Target, the thioredoxin domain of human thioredoxin domain-containing protein 2: SKEGDILKPEEETMEFPEGDKVKVILSKEDFEASLKEAGERLVAVDFSATWCGPCRTIRPFFHALSVKHEDVVFLEVDADNCEEVVRECAIMCVPTFQFYKKEEKVDELCGALKEKLEAVIAELK

Starting binder, a nanobody: QVQLVESGGGLVQAGGSLRLSCAASGFTSDNVDMAWFRRAPGKEREFVAAILIEGYIFFYTDSVKGRFTISRDHAKNTVSLQMNSLRPEDTAVYYCAALAELQDESAWYQNFYWGQGTRVTVSA

In silico complex, binder last:
């Protein structure tokens, strides 16, 4: 019988930069509070699933951007466990990035498109 | 048309076992990753386990490690979840899920697909 090698992709297969500021969101209340607490800052939200290949590929890059852009709030929503948030934000594919200012969505990007992700953040911040 | 059809649910006593199966059809690509989720009464859906297209990468939520085993049938397009040492807390509707890539585009994303679910009840 097969003995599955259980990998936690965030811990074993990914290296995140020291001091990254990505906040993991686990509830609708936490999501809403984080949008409010951001004030005037741009909020970049990564809607991701742990078993999603493209998500795993871009996740270290998203974390690196959080160090580079200290004036932007970076959130990660686990699409596996945050059903209410995922439904309310109309997430149909992963990864999806949504951008908020003053609690309102101002842009959205679907897919692990590193150059476009960075360009949108630079433009909107 | 993509279809995911679960089977194998039922009523079982604590400590018992069940094997769930999910038959997948209608995918146009070989790049289909499969997973099991569950929704307990009054709670949000939660991830249980996933198996990738190569069949050698498995992900399990901590509460089921050592008790549940996800596997992919040699005939492919069928994924199973062997559930041993069941507890009342495992009572839920279990959903088969899939993530599939669009191979003919340069976009790097996967679409979600969901089954209708199969009910598992674990009595004390």
């Amino acid at each position: 019988s097969k003995e599955g090698d259980i990998l936690k992709p965030e811990e074993e297969t990914m290296e995140f930069p020291e001091g990254d500021k990505v906040k993991v969101i686990l509830s609708k209340e936490d999501f809403e509070a984080s949008l409010k607490e951001a004030g005037e800052r741009l909020v970049a939200v990564d809607f991701s699933a742990t078993w999603c290949g493209p998500c795993r590929t871009i996740r270290p890059f998203f974390h690196a951007l959080s160090v580079k852009h200290e004036d932007v709030v970076f959130l990660e929503v686990d699409a596996d466990n945050c059903e209410e948030v995922v439904r309310e934000c109309a997430i149909m594919c992963v990864p999806t990035f949504q951008f908020y200012k003053k609690e309102e969505k101002v842009d959205e990007l679907c897919g692990a498109l590193k150059e476009k992700l960075e360009a949108v953040i630079a433009e909107l911040k | 048309q993509v279809q995911l059809v679960e089977s194998g649910g039922g009523l079982v006593q604590a400590g018992g076992s069940l094997r769930l199966s999910c038959a997948a059809s209608g995918f146009t690509s070989d790049n289909v990753d499969m997973a099991w989720f569950r929704r307990a009464p009054g709670k949000e859906r939660e991830f249980v386990a996933a198996i990738l297209i190569e069949g050698y990468i498995f992900f399990y939520t901590d509460s089921v490690k050592g008790r549940f085993t996800i596997s992919r049938d040699h005939a492919k397009n069928t994924v199973s979840l062997q559930m041993n040492s069941l507890r009342p807390e495992d009572t839920a509707v279990y959903y088969c899920a899939a993530l599939a890539e669009l191979q003919d585009e340069s976009a790097w994303y996967q679409n979600f697909y969901w089954g209708q679910g199969t009910r598992v009840t674990v009595s004390a």

The site spans the target's Trp51 loop, the stretch from Ala79 to Glu84, and the segments around Val94 and Ala112. Binder residues from all three CDR loops and the framework surround Trp51. Numbering runs sequentially along each chain, not by an antibody scheme.

All structures and binding effects here come from computation, not measurement. Each step edits the baseline, the best design so far.

For the F58D/W108F variant, which way does binding move?

Prediction: Binding improves. Binder Phe108 keeps the tryptophan's backbone hydrogen bond to target Ala112 and its packing against Ala112 and Leu113, and also reaches Gly111. The smaller ring may fit this loop better, though the gain cannot be separated from F58D, where neither side chain makes a steady contact. Both edits enter the baseline.

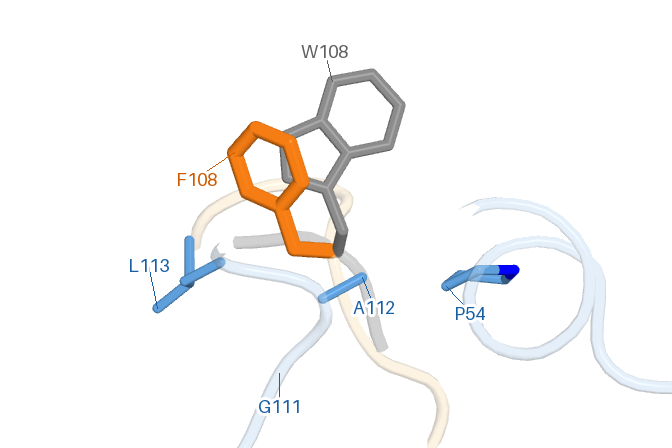
W108F beside target Gly111, Ala112 and Leu113, with the old side chain gray, the new one orange and the target's residues blue. Dashes in these pictures mark polar contacts in a single prediction; the discussion ignores those that don't recur across predictions.

Suppose Y56D/A107T/F108L is introduced. What happens to binding?

Prediction: It stays about level. Binder Leu108 holds the backbone bond to target Ala112 but packs only against Leu113. Binder Thr107 grazes target Pro54 as alanine does, and position 56 has no steady partner. Elsewhere, binder Lys65 gains a salt bridge to target Glu10, while contacts with target Met92 and Val94 are lost. The baseline stands.

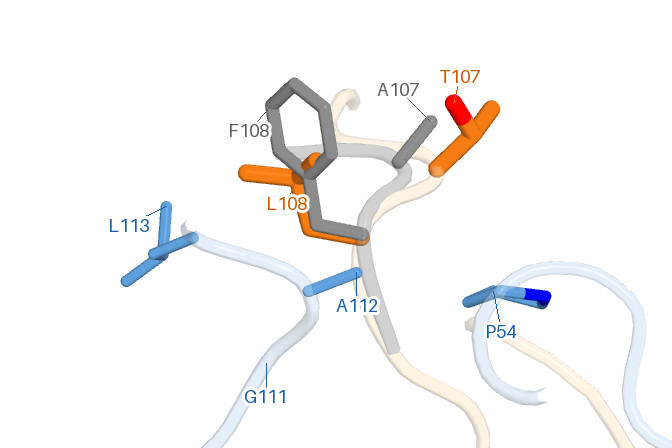
A107T/F108L with target Pro54, Gly111, Ala112 and Leu113.

After A107T/F108L alone, how well does the nanobody bind?

Prediction: Probably about as well as before. Both new residues form backbone hydrogen bonds with target Ala112, but leucine gives up the ring's packing against Gly111 and Leu113. The matching outcome suggests that Y56D matters little in the previous step. Neither edit is kept here.

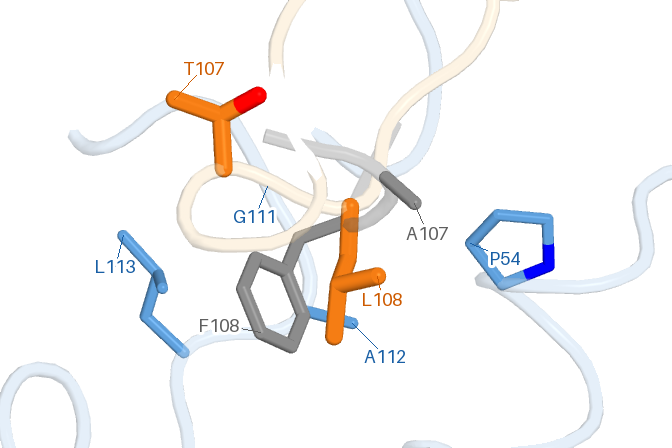
A107T/F108L near target Pro54 and the Ala112 loop.

In which direction does D33F/N111W push binding?

Prediction: Sharply downward. In the baseline, binder Asp33 rests against target Trp51, and binder Asn111 brushes target Met92 and Cys93. The variant cannot be placed reliably on the target, so its contacts are unknown. Two bulky rings may crowd the interface, but either edit could be responsible, and both are dropped.

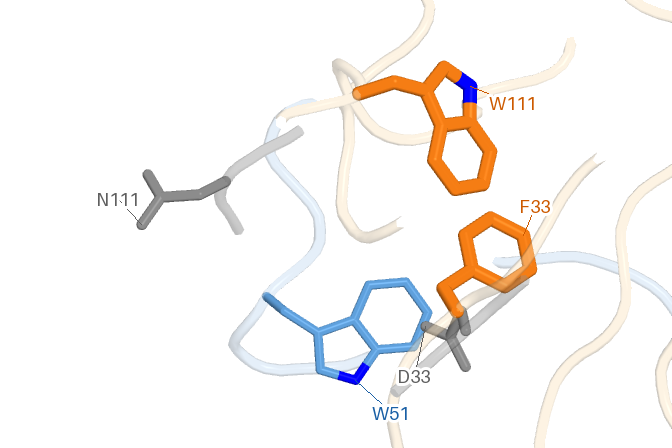
D33F/N111W with target Trp51, the old binder overlaid on the new pose.

For L99Q/Q110Y, what is the direction of any change in binding?

Prediction: Binding deteriorates greatly. Binder Leu99 lies against target Trp51, Cys52 and Val94, while binder Gln110 packs against target Pro54 and hydrogen-bonds to the backbone of Gly53 and Val94. No dependable pose emerges after the edits. A polar amide at 99 plausibly suits that hydrophobic patch poorly, and tyrosine may be too bulky at 110, but neither is tested alone. The baseline stays.

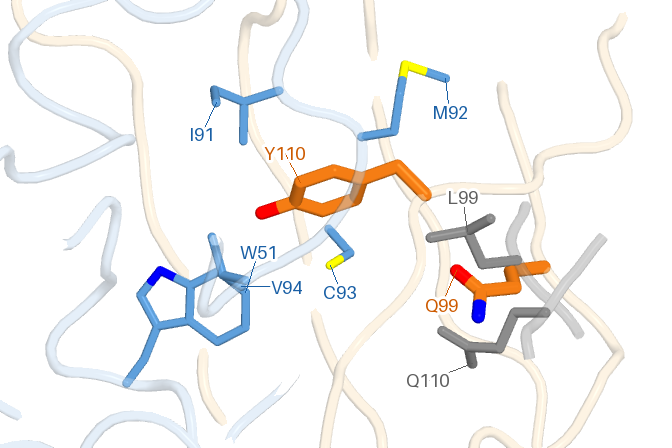
L99Q/Q110Y with target Trp51 and Ile91 to Val94, the old binder overlaid on the new pose.

What happens to binding if I53S/Y56D/F108L goes in?

Prediction: It increases slightly. Binder positions 53 and 56 have no steady target contact before or after. Leu108 retains the backbone bond to target Ala112 and the packing against Leu113, but covers less of that loop than phenylalanine. These contacts do not explain the small gain. All three edits join the baseline.

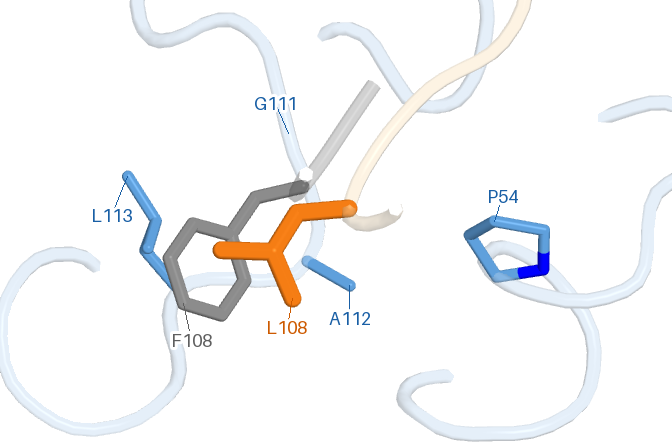
F108L beside target Gly111, Ala112 and Leu113.

How well does the nanobody bind after D58K/A107T/Y109G?

Prediction: Probably much as before. Lysine at binder position 58 removes a like-charge pairing with target Asp5, but a backbone hydrogen bond to Lys8 goes too. Glycine loses the tyrosine's packing against target Cys93 and Cys110, while binder Thr107 adds a backbone bond to target Ala112. Gains and losses may offset each other, and the baseline is unchanged.

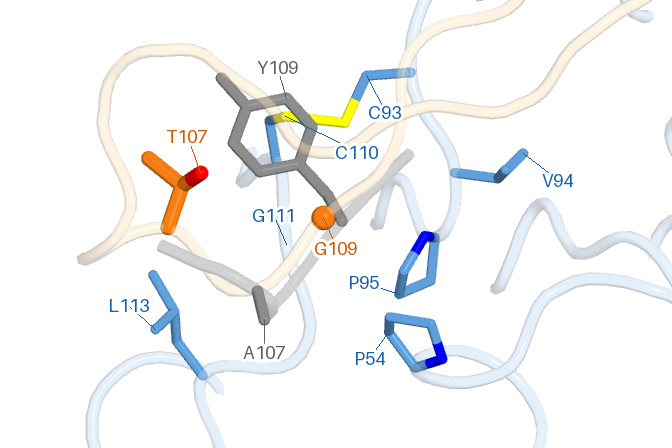
A107T/Y109G with target Pro54, Cys93, Val94, Pro95 and Cys110.

Which way does A107T/Y109G push binding on its own?

Prediction: Nowhere to speak of. Binder Thr107 again bonds to the backbone of target Ala112, and binder Gly109 only skims the target around Val94. D58K therefore seems to make little difference, and the tyrosine ring looks dispensable, at least alongside Thr107. The edits are not kept.

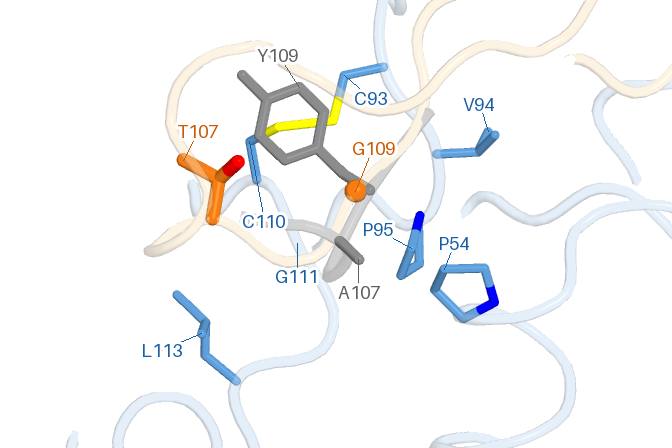
A107T/Y109G near target Cys93 to Pro95, Cys110 and Gly111.

For the I57E/A107T variant, does binding move up or down?

Prediction: There is no clear change. Binder position 57 trades a glancing contact with target Lys8 for one with Arg56, without forming a salt bridge. Binder Thr107 just grazes target Pro54. Such marginal contacts fit a neutral result, and the baseline holds.

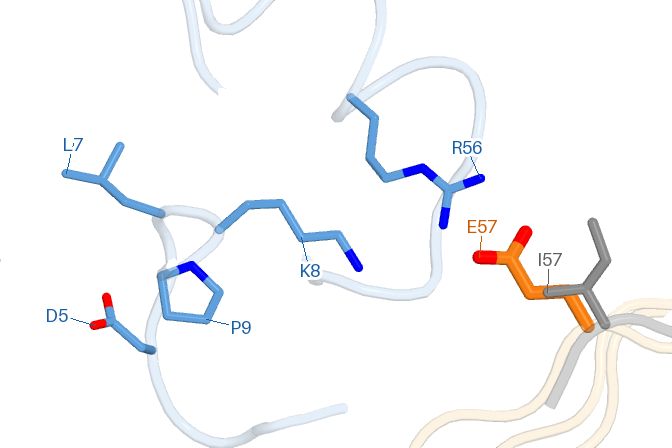
I57E with target Asp5, Leu7, Lys8, Pro9 and Arg56.

Suppose I57E/D58T/N111Y is introduced. What becomes of binding?

Prediction: It stays roughly where it is. Binder Glu57 now forms a salt bridge with target Lys8 but also sits near the like-charged Glu11. Binder Thr58 sheds the aspartate's charge and its bond to Lys8. Binder Tyr111 packs against target Met92 and Cys93, which asparagine only brushes, while binder Phe59 and Ala97 lose their packing against target Trp51. The new contacts bring no net advantage, so none of the edits is kept.

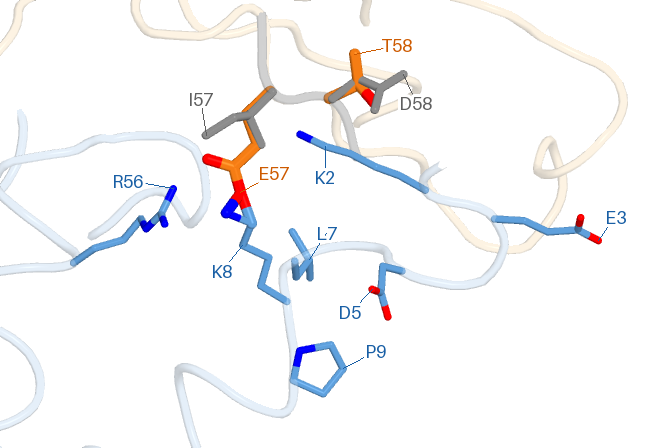
I57E/D58T with target Lys2, Asp5, Lys8 and Arg56.

After D58K/F59E/F112L, how well does the nanobody bind?

Prediction: Probably less well than before. Binder Phe112 packs against target Trp51, Ala79 and Val94 and shares a backbone bond with Met92, whereas leucine hardly reaches this patch. F59E swaps packing against target Lys8 to Glu10, Thr50 and Trp51 for a salt bridge to Arg56. Binder Lys58 has no steady contact and looks neutral earlier, so losing one or both rings is the likelier cause. The baseline remains.

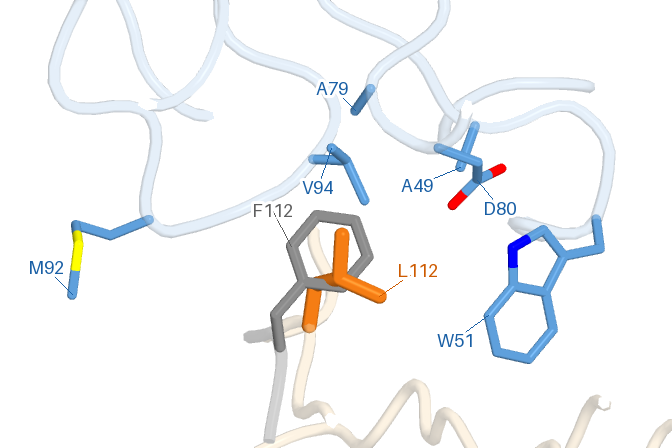
F112L among target Trp51, Ala79, Asp80, Met92 and Val94.

In which direction does A35Y/F112S move binding?

Prediction: Steeply downward. Binder Ala35 and Phe112 both lie against target Trp51 in the baseline, and the variant has no trustworthy pose. Tyrosine may overfill the alanine's space, and serine may leave the phenylalanine's hydrophobic patch uncovered. Their effects cannot be separated, and both edits are discarded.

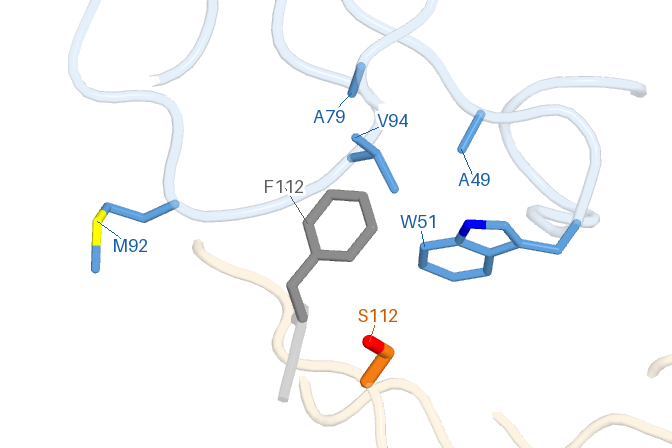
F112S with target Ala49, Trp51, Ala79, Met92 and Val94.

For Y109F/Q110M/F112Y, which way does binding shift, if at all?

Prediction: It shows no real shift. Binder Phe109 still covers target Cys93 and Cys110 and adds Gly111. Binder Met110 preserves the packing against target Pro54 and the backbone bond to Val94, suggesting that the glutamine's amide is not essential. Binder Tyr112 keeps target Ala79, Met92 and Val94 as partners and hydrogen-bonds to Asp80, though it no longer packs against Trp51. These conservative edits are tolerated but not carried forward.

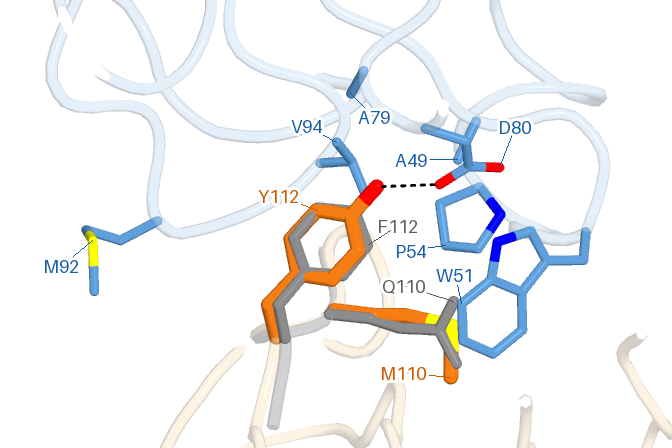
Q110M/F112Y with target Trp51, Pro54, Ala79, Asp80 and Val94.

What happens to binding when D58T/Y109A is introduced?

Prediction: It increases. Binder Thr58 makes no steady contact, giving up both the bond to target Lys8 and the like-charge pairing with Asp5. Binder Ala109 replaces the ring's packing against target Cys93 and Cys110 with light contact there and across Pro54, Val94, Pro95 and Gly111. Less repulsion or a better-fitting methyl group could help. However, earlier variants with Thr58 or Gly109 come out level, so the contacts do not settle the cause. Both edits are kept.

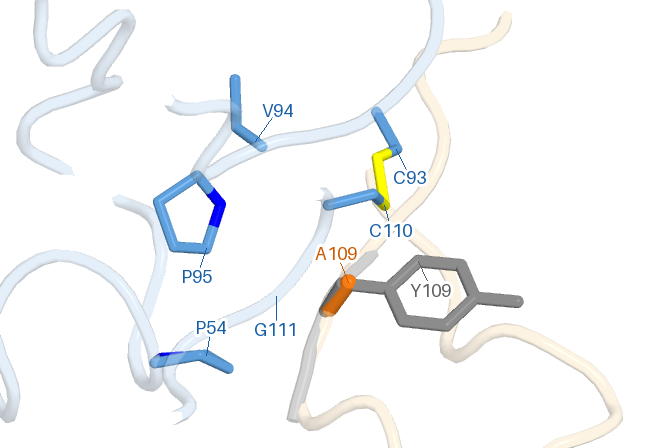
Y109A with target Pro54, Cys93 to Pro95, Cys110 and Gly111.

The best design overall carries I53S/Y56D/F58T/W108L/Y109A. It is predicted to bind far better than the start, with a confidently modelled interface.

Its sequence: QVQLVESGGGLVQAGGSLRLSCAASGFTSDNVDMAWFRRAPGKEREFVAAILSEGDITFYTDSVKGRFTISRDHAKNTVSLQMNSLRPEDTAVYYCAALAELQDESALAQNFYWGQGTRVTVSA

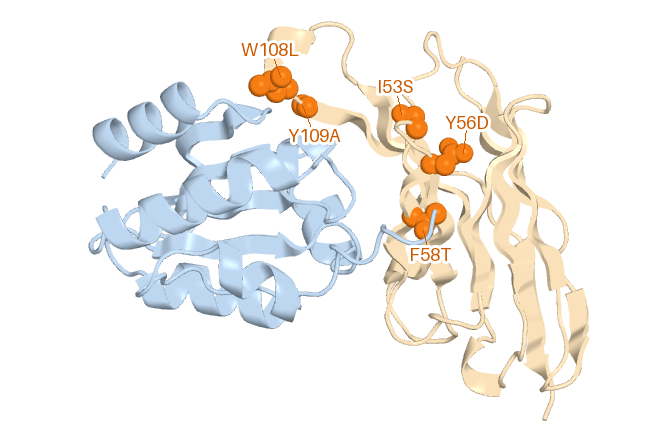
The final complex, with the target pale blue, the binder pale orange and the side chains that differ from the start as orange spheres.

What does this target want from a binder?

The predictions favor a close, mostly hydrophobic enclosure for target Trp51, built from binder Asp33, the small Ala35, Ala50 and Ala97, and the larger Phe37, Phe47, Leu99 and Phe112. Beside it, the binder's framework Arg39 and Arg45 supply positive charge for target Glu83.

In CDR3, binder positions 108 and 110 make backbone hydrogen bonds to target Ala112 and Val94 respectively. Leucine or phenylalanine serves at 108, glutamine or methionine at 110, and phenylalanine or tyrosine at 112. Position 109 needs no ring, and the best design has alanine there, with small polar residues at the peripheral positions 53, 56 and 58.

The predictions disfavor variants that put bulky rings at binder positions 33 or 35, pair a polar residue at 99 with tyrosine at 110, or remove the ring at 112. Each warning rests on combined edits, but all involve residues that surround target Trp51.